Target, a response regulator from the Nostocaceae, possibly one domain of a longer protein: MVDTRIFIVEDEILVAREIEGHLHSLGYHVVGIAASGETALEQIAELQPNLVLVDIVLKGEQDGIAVAQQVRDRFDIPVVYLTAYVDAPTLERAKRTYPFGYILKPGLFHSKKLLKCV
Starting binder, a nanobody: QVQLVESGGGSVQAGGSLRLSCAASGRSISDYTMAWFRQAPGKERENVAVIHRSGPITYYAESVKGRFTISRDNAKNTVYLQMNSLKPEDTAVYYCAADGAEYFIPLHPLFLDYWGQGTQVTVSS

Modelled complex:
């Protein structure tokens, strides 16, 4: 089995830790968590994950879509969005970054899907 | 488990319409997120449209938005793709695909576990 190294971008730390715990129990390896886009991009450059999970809605100057675009453009790493609910214009922006899919918070997603990203 | 068979493909002139059908058997499509993908010669398979298992959430590729409509009929266990205002660039083999994961909307082909054999659509200028 290929070791999937996941980076999480989520500004609510308790949510990020819950996702990390869930992924760990399913055999994934979370290599980092960041609460902001700038910190995320610096750490992704260093850690070289093979998958990035990013919340569409992030507090701060960059939203999750801007982060995902840069992850794709600068590192060519697959992105899966974390989303609870978004309006139609936000969804249209997200589609243009060509994400691999969306995980719908707060539910549990089927874990085997992320293995396919590597 | 689920078996998918596409139909309704064919040749049509630009500006025309076609309706593709994807008949499912073995399992109810109500348990699956359903999708249409297409593959033109020499190109990678790309997402065209997705309809989430919980409906009515739908997603469309930008190149087909406003021209194509995905729908499902759970009673007939069938998914449709209505394709209007067809262009030569729409020429491809069209595939129906399914995924049973909850809380996930698959957009990349790697995330779809079940596939039909495909149906050819050819749009001439």
């Amino acid at each position: 089995m290929v070791d999937t190294r996941i980076f999480i971008v989520e500004d609510e730390i308790l949510v990020a830790r819950e996702i990390e715990g869930h992924l760990h129990s399913l055999g994934y390896h979370v290599v980092g968590i960041a609460a902001s886009g700038e910190t995320a991009l610096e750490q992704i450059a260093e850690l070289q994950p093979n998958l990035v999970l990013v919340d569409i809605v992030l507090k701060g100057e960059q939203d999750g879509i801007a982060v995902a675009q840069q992850v794709r453009d600068r590192f060519d790493i697959p992105v899966v969005y974390l989303t609870a609910y978004v309006d139609a214009p936000t969804l249209e922006r997200a589609k243009r970054t060509y994400p691999f899919g969306y995980i719908l918070k707060p539910g549990l997603f089927h874990s085997k899907k992320l293995l396919k990203c590597v | 488990q689920v078996q998918l068979v596409e139909s309704g493909g064919g040749s049509v002139q630009a500006g025309g319409s076609l309706r593709l059908s994807c008949a499912a058997s073995g399992r109810s499509i109500s348990d699956y997120t359903m999708a249409w993908f297409r593959q033109a010669p020499g190109k990678e398979r790309e997402n065209v449209a997705v309809i989430h298992r919980s409906g009515p959430i739908t997603y469309y590729a930008e190149s087909v938005k406003g021209r194509f409509t995905i729908s499902r009929d759970n009673a007939k266990n069938t998914v449709y793709l209505q394709m209007n205002s067809l262009k030569p660039e729409d020429t491809a083999v069209y595939y129906c695909a399914a995924d049973g994961a909850e809380y996930f909307i698959p957009l990349h082909p790697l995330f779809l576990d079940y596939w039909g054999q495909g149906t050819q659509v050819t749009v001439s200028s």

Response regulators are signaling proteins, commonly switched by phosphorylation. Both chains are numbered sequentially from their first residue, so the nanobody numbers follow no antibody scheme. Every structure here, and every gain, loss or tie, was computed rather than measured, and whether any of these designs really binds is unknown.

The site centered on a target strand, Gly101 to Leu104, with Pro99 and Phe100 just before it. Lysines ringed this greasy strip: Lys95 on one helix, Lys113 and Lys116 on another. The nanobody met it mainly with its long CDR3. There, the backbones of Tyr103, Ile105, Leu107 and His108 hydrogen-bonded with the backbones of target Leu104, Tyr102 and Phe100, while the side chains of Phe104, Ile105 and Leu107 covered the strand. Asp99 and Asp113 of the binder formed salt bridges with the target's lysines. From CDR2, His52 touched Leu104 and Tyr59 touched Lys95.

Each round placed one or two mutations on the template, the leading design at that moment. A variant became the new template only if it was predicted to be better.

The first mutation was I105E, in the middle of CDR3, and it left the design far less likely to bind, by the model. Ile105 had rested against target Tyr102 and Leu104 while its backbone paired with that of Tyr102. With Glu105 the model found no reliable placement, so no new contacts can be read. A likely reason is that a charged side chain suits this greasy spot poorly. The template was unchanged.

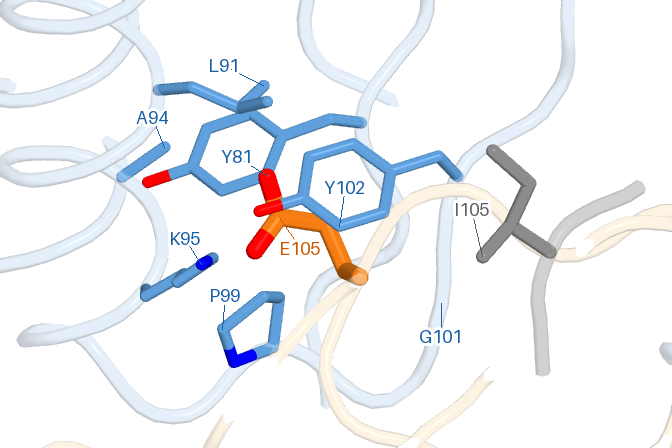
I105E laid onto the earlier design's pose, with the old side chain in gray, the new one in orange, and target residues including Tyr102, Leu91 and Lys95 in blue. These views use one predicted model apiece and draw its polar contacts as dashes; a bond that most other predictions lack is treated as absent in the text.

The second round paired D99F with I105L, both in CDR3, and the variant came out behind in the prediction. Asp99 had touched target Lys113 and formed a salt bridge with it, and Ile105 had covered Tyr102 and Leu104. Neither new residue was placed with confidence. I105L kept the side chain greasy and changed only its shape, whereas D99F put a bulky ring where a small acid had been. That bulk may have been hard to accommodate, but the pair cannot be separated. The template stayed.

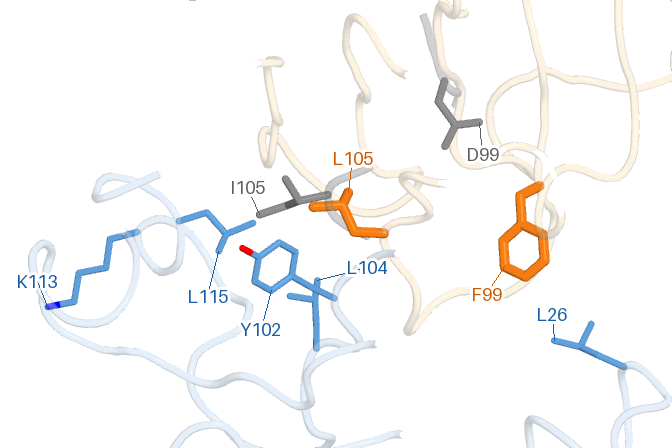
D99F and I105L, with target residues including Lys113, Tyr102 and Leu104.

Next came Y59S in CDR2 together with Y103L in CDR3, and computed binding stayed about level. Tyr59 had lain against target Lys95, a contact that Ser59 almost entirely gave up. Leu103 kept the backbone pairing with target Leu104 and still touched Gly107 and Leu108, adding contact with the Leu104 side of the strand. The greasy contact kept at 103 may have offset the loss at 59, though the pair was never split. A tie did not replace the template.

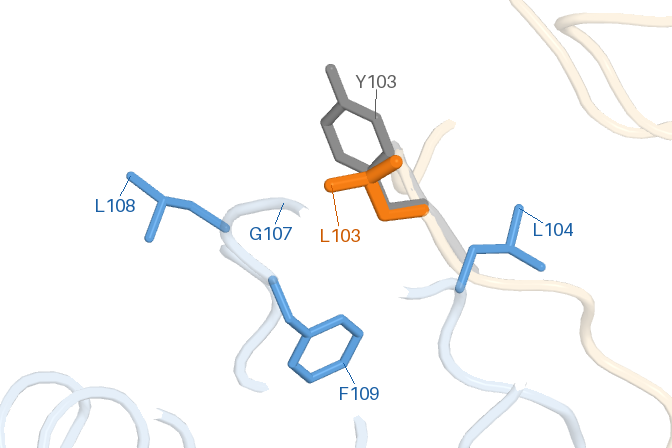
Y103L, with target residues Leu104, Gly107, Leu108 and Phe109.

Y103S was then tested alone, and the prediction again showed no clear change. Tyr103 had used its backbone to pair with target Leu104 and its side chain to touch Gly107 and Leu108. Ser103 kept the backbone pairing and the contact with Gly107, and its side chain hydrogen-bonded to the backbone of Leu108. That small polar contact may have made up for the lost ring. The template still carried Tyr103.

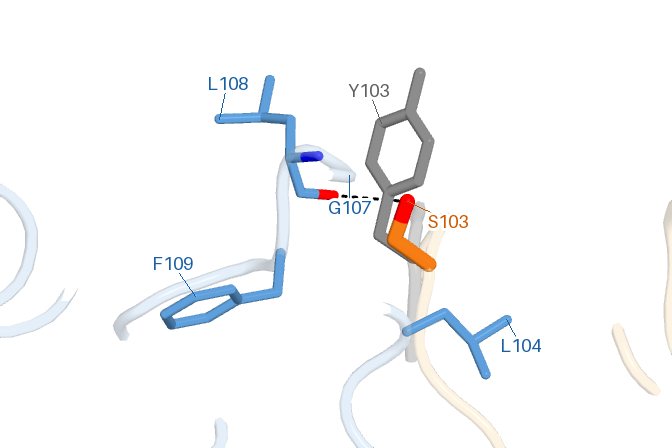
Y103S, with target residues Leu104, Gly107, Leu108 and Phe109.

The fifth round joined F104L to H108Y, and predicted binding was far weaker. Phe104 had spread over target Gly101, Tyr102, Ile103 and Lys113. His108 had touched Phe100 and paired with its backbone. The model gave no trustworthy position for either replacement. Leucine is greasy too, but smaller and without an aromatic ring, so it may have covered the strand less well; H108Y could equally have done the harm. The template did not change.

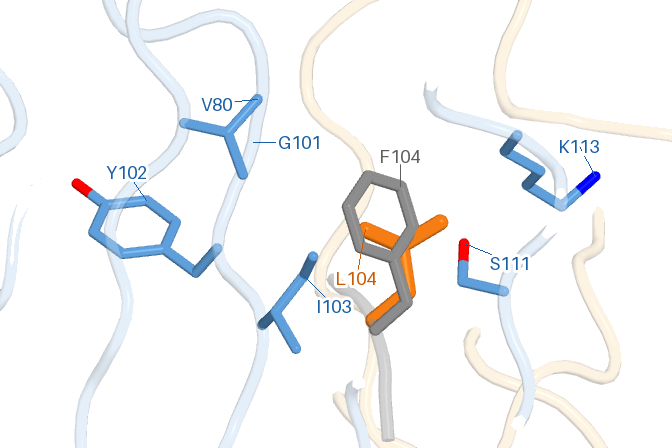
F104L, with target residues including Tyr102, Ile103 and Lys113.

F104P and P106G came together in the following round, and the design fell far behind in the prediction. Phe104 had the same broad contacts as before, while Pro106 had only grazed target Phe100. Neither Pro104 nor Gly106 received a dependable placement. Losing the large aromatic side chain at 104 is a plausible cause, yet swapping a proline for a glycine can also alter a loop, and the two effects were not isolated. The template held.

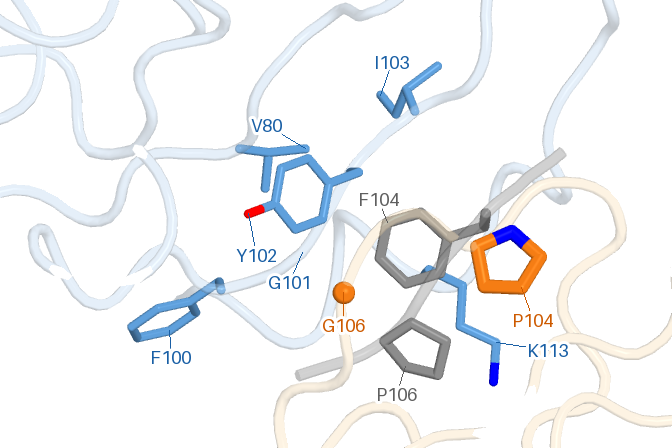
F104P and P106G laid onto the earlier design's pose, with target residues including Phe100, Tyr102 and Lys113.

Round seven combined Y103V with I105L, and the variant was less likely to bind, by the model. Tyr103 had touched target Gly107 and Leu108, and Ile105 had covered Tyr102 and Leu104; the new side chains could not be placed confidently. Position 103 had already accepted serine without a predicted cost, so a smaller side chain there is not an obvious culprit. I105L had now appeared in two weaker pairs, which raises suspicion of it without proving anything. The template remained as it was.

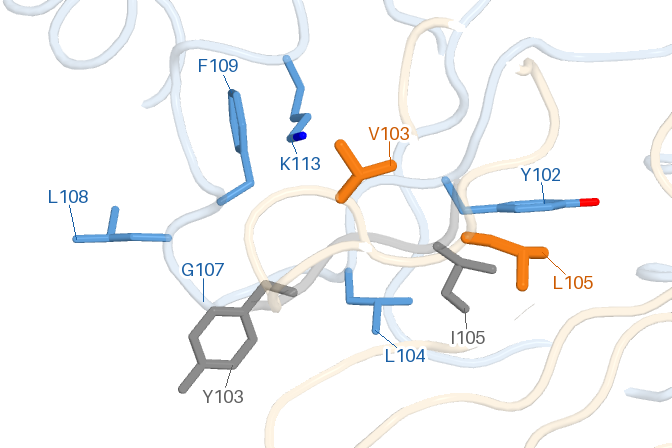
Y103V and I105L laid onto the earlier design's pose, with target residues including Tyr102, Leu104 and Leu108.

D99S was tried by itself, near the start of CDR3, and it came out ahead in the prediction. Asp99 had touched target Lys113 and formed a salt bridge with it; Ser99 made no lasting contact with the target at all. The whole pose shifted, and Ile105 lost its side-chain contact with Tyr102. On paper these are losses, so the contacts do not explain the predicted gain. The variant became the template, now with Ser99.

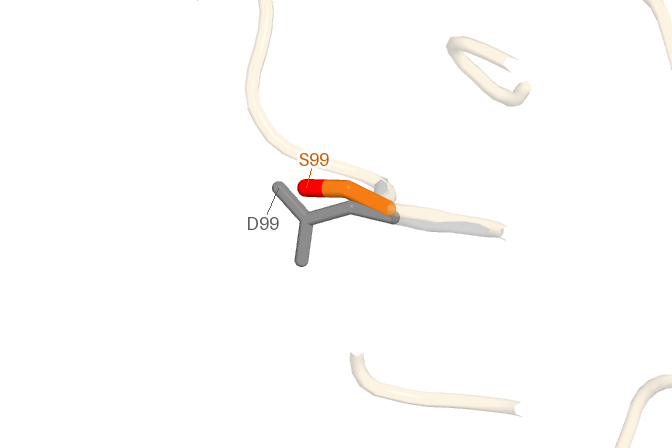
D99S, with the old binder laid onto the new pose and no target residue close enough to be drawn.

The ninth round made one change, E102S, and computed binding went down by a large margin. Glu102, in CDR3, had no steady contact with the target, and Ser102 was not placed with any confidence. The mutation removed a negative charge, but nothing in the contacts shows why that should matter so much. It is a reminder that a residue can matter to a prediction without visibly touching the target. Glu102 stayed in the template.

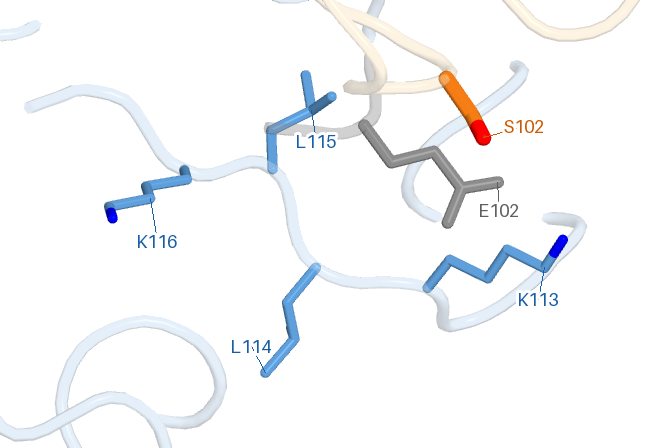
E102S, with target residues Lys113, Leu114, Leu115 and Lys116.

S99D and F111L were made together, and predicted binding was stronger. Asp99 regained its contact and salt bridge with target Lys113. Phe111, late in CDR3, had been touching Leu51 and Phe100; Leu111 instead met Phe100, Lys113 and Cys117, and its backbone hydrogen-bonded to Lys113. The pose shifted again, with Tyr103 now reaching Gly107 and Phe104 reaching Phe109 and Lys113. Opposite charges at 99 and a compact greasy side chain at 111 both suit these surroundings, but the gain belongs to the pair. The new template differed from the starting design only by F111L.

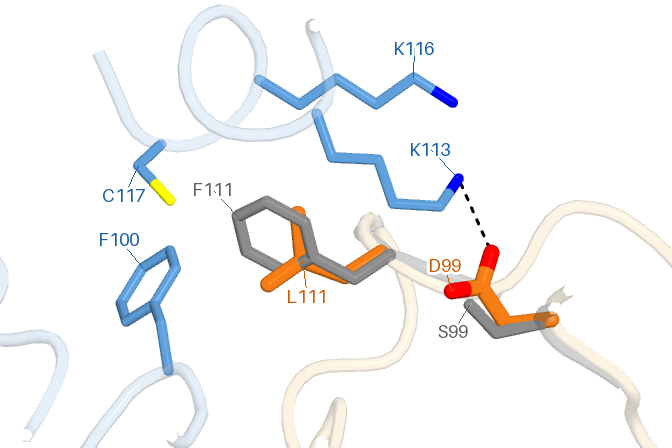
S99D and F111L, with the old binder laid onto the new pose and target residues Phe100, Lys113, Lys116 and Cys117.

On that template, Y59R and Y103I were introduced, and the result was far less likely to bind, by the model. Tyr59 had touched target Lys95 and Tyr102, and Tyr103 had kept its backbone pairing with Leu104 and its contacts with Gly107 and Leu108. No reliable position emerged for Arg59 or Ile103. Arginine brought a positive charge toward Lys95, so repulsion may have contributed, though Y103I was not ruled out. Both tyrosines were kept.

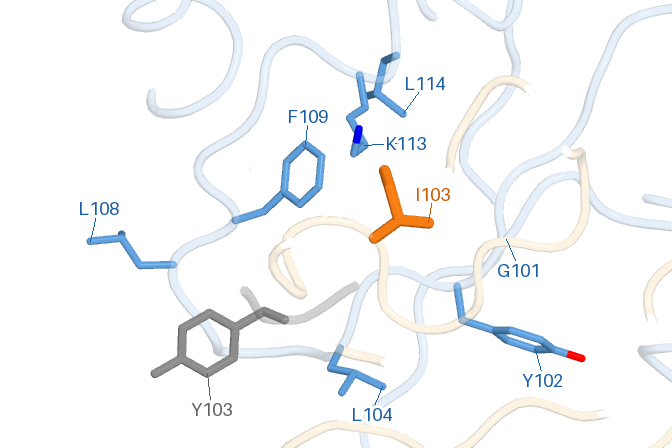
Y103I laid onto the earlier design's pose, with target residues including Tyr102, Leu104 and Leu108.

The next pair was H52K in CDR2 and D113E at the far end of CDR3, and it ended far behind in the prediction. His52 had rested on target Leu104, and Asp113 had formed salt bridges with Lys113 and Lys116. Neither Lys52 nor Glu113 was confidently placed. D113E preserved the negative charge, while H52K set a positive one against a greasy leucine, which may be the poorer match. The data cannot assign the blame, and the template was retained.

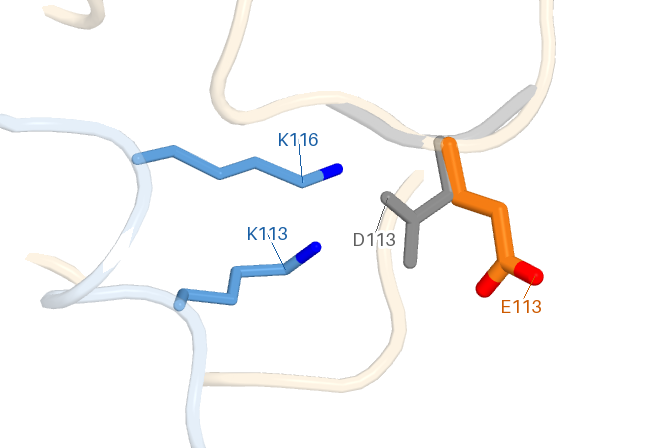
D113E laid onto the earlier design's pose, with target residues Lys113 and Lys116.

D99I and L111Q followed, and computed binding dropped sharply. Asp99 had its salt bridge with target Lys113, and Leu111 had lain against Phe100, Lys113 and Cys117. Both replacements lacked a trustworthy placement. Ser99 had earlier done without the charge, so its loss need not be the cause. Glutamine's polar side chain is probably a weaker partner for Phe100 than leucine's, but the two mutations were never separated. The template kept Asp99 and Leu111.

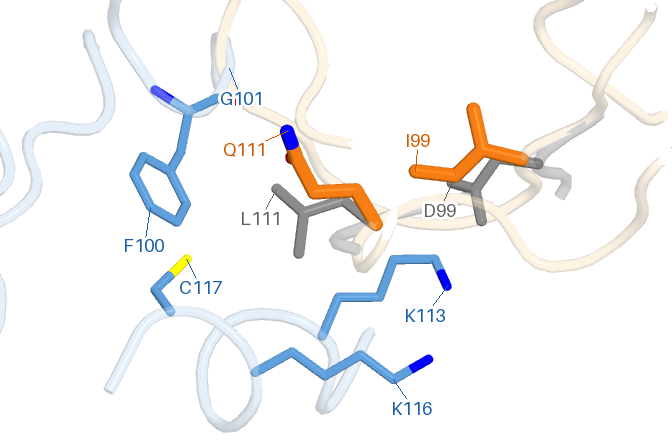
D99I and L111Q laid onto the earlier design's pose, with target residues including Phe100, Lys113 and Cys117.

I105M and L107Y changed two neighbors in the strand-covering stretch of CDR3, and predicted binding was much weaker. Ile105 had covered target Tyr102 and Leu104, and Leu107 had covered Pro99, Gly101 and Tyr102, with both backbones paired to the target's. The model could not settle Met105 or Tyr107. Neither mutation added a charge, so a mismatch in size or shape is the likelier reason, from one or both. The template was left alone.

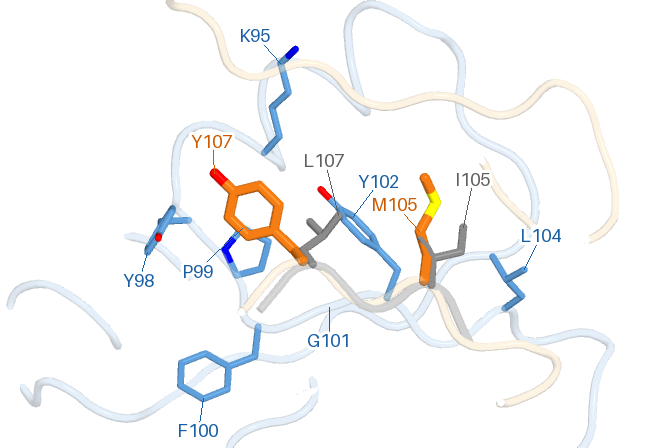
I105M and L107Y, with target residues including Pro99, Tyr102 and Leu104.

Y103R and F104N were tested as a pair, and the variant landed far behind in the prediction. Tyr103 had paired with target Leu104 and touched Gly107 and Leu108, while Phe104 had covered Tyr102, Ile103, Phe109 and Lys113. Neither new side chain was placed reliably. Asparagine is small and polar, so it probably could not replace the greasy cover that phenylalanine gave, though Arg103 may have added to the damage. Tyr103 and Phe104 remained.

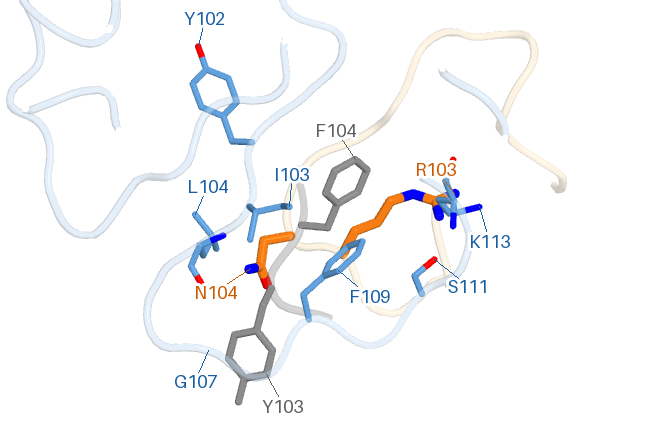
Y103R and F104N laid onto the earlier design's pose, with target residues including Tyr102, Ile103 and Phe109.

G55L in CDR2 was combined with L110I in CDR3, and the design became far more likely to bind, by the model. Gly55 had made no steady contact; Leu55 lay against target Tyr85, and neighboring Ile57 reached Tyr85 as well. Leu110 had scarcely met Lys116, whereas Ile110 touched both Phe100 and Lys116. Tyr103 exchanged Gly107 for Lys105. Added greasy contact probably helped, but how much each mutation contributed is unknown. The variant became the template.

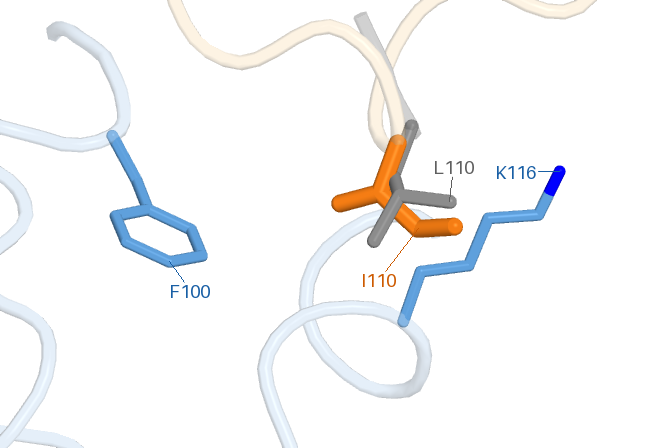
L110I, with target residues Phe100 and Lys116.

That variant was the overall best, predicted to be far better than the starting design, from which it differs by G55L, L110I and F111L.
Best design: QVQLVESGGGSVQAGGSLRLSCAASGRSISDYTMAWFRQAPGKERENVAVIHRSLPITYYAESVKGRFTISRDNAKNTVYLQMNSLKPEDTAVYYCAADGAEYFIPLHPILLDYWGQGTQVTVSS

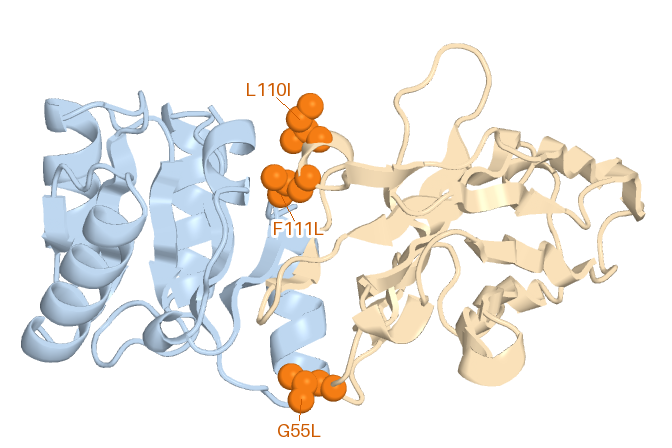
The whole complex, with the target in pale blue, the binder in pale orange, and the side chains that differ from the start as orange spheres.

Taken together, the predictions favor a binder that lays a greasy CDR3 along the target's strand from Phe100 to Leu104 and answers the surrounding lysines with acids. Position 105 carries much of this: isoleucine was preferred, glutamate alone was heavily penalized, and leucine and methionine appeared only in losing pairs. Position 104 seems to want phenylalanine, since leucine, proline and asparagine all came in pairs that fell far behind. Leu107 and His108 are best left in place, with the caution that each was changed only alongside another residue.

Position 103 is more forgiving. Serine alone made no clear difference, and leucine was part of a tie, perhaps because both kept the backbone pairing with Leu104. Valine, isoleucine and arginine all sat in weaker pairs. At 111, leucine belonged to a winning pair and glutamine to a losing one, which favors a greasy side chain facing Phe100 and Cys117.

Asp113 suits Lys113 and Lys116, and its one replacement, glutamate, lost in company with H52K. Asp99 can pair with Lys113, but serine also did well there in one setting, so the acid is useful rather than proven essential; bulky phenylalanine and isoleucine appeared only in losing pairs. Glu102 should be kept even though its contacts give no reason.

In CDR2, the predictions favor greasy side chains at 55 and 57 against Tyr85, and advise against adding positive charge at 52 or 59, near Leu104 and Lys95, though both lysine and arginine were tested only in pairs. The broad advice is to extend greasy contact at the edges, keep acids facing the lysines, and avoid charged or polar replacements along the strand.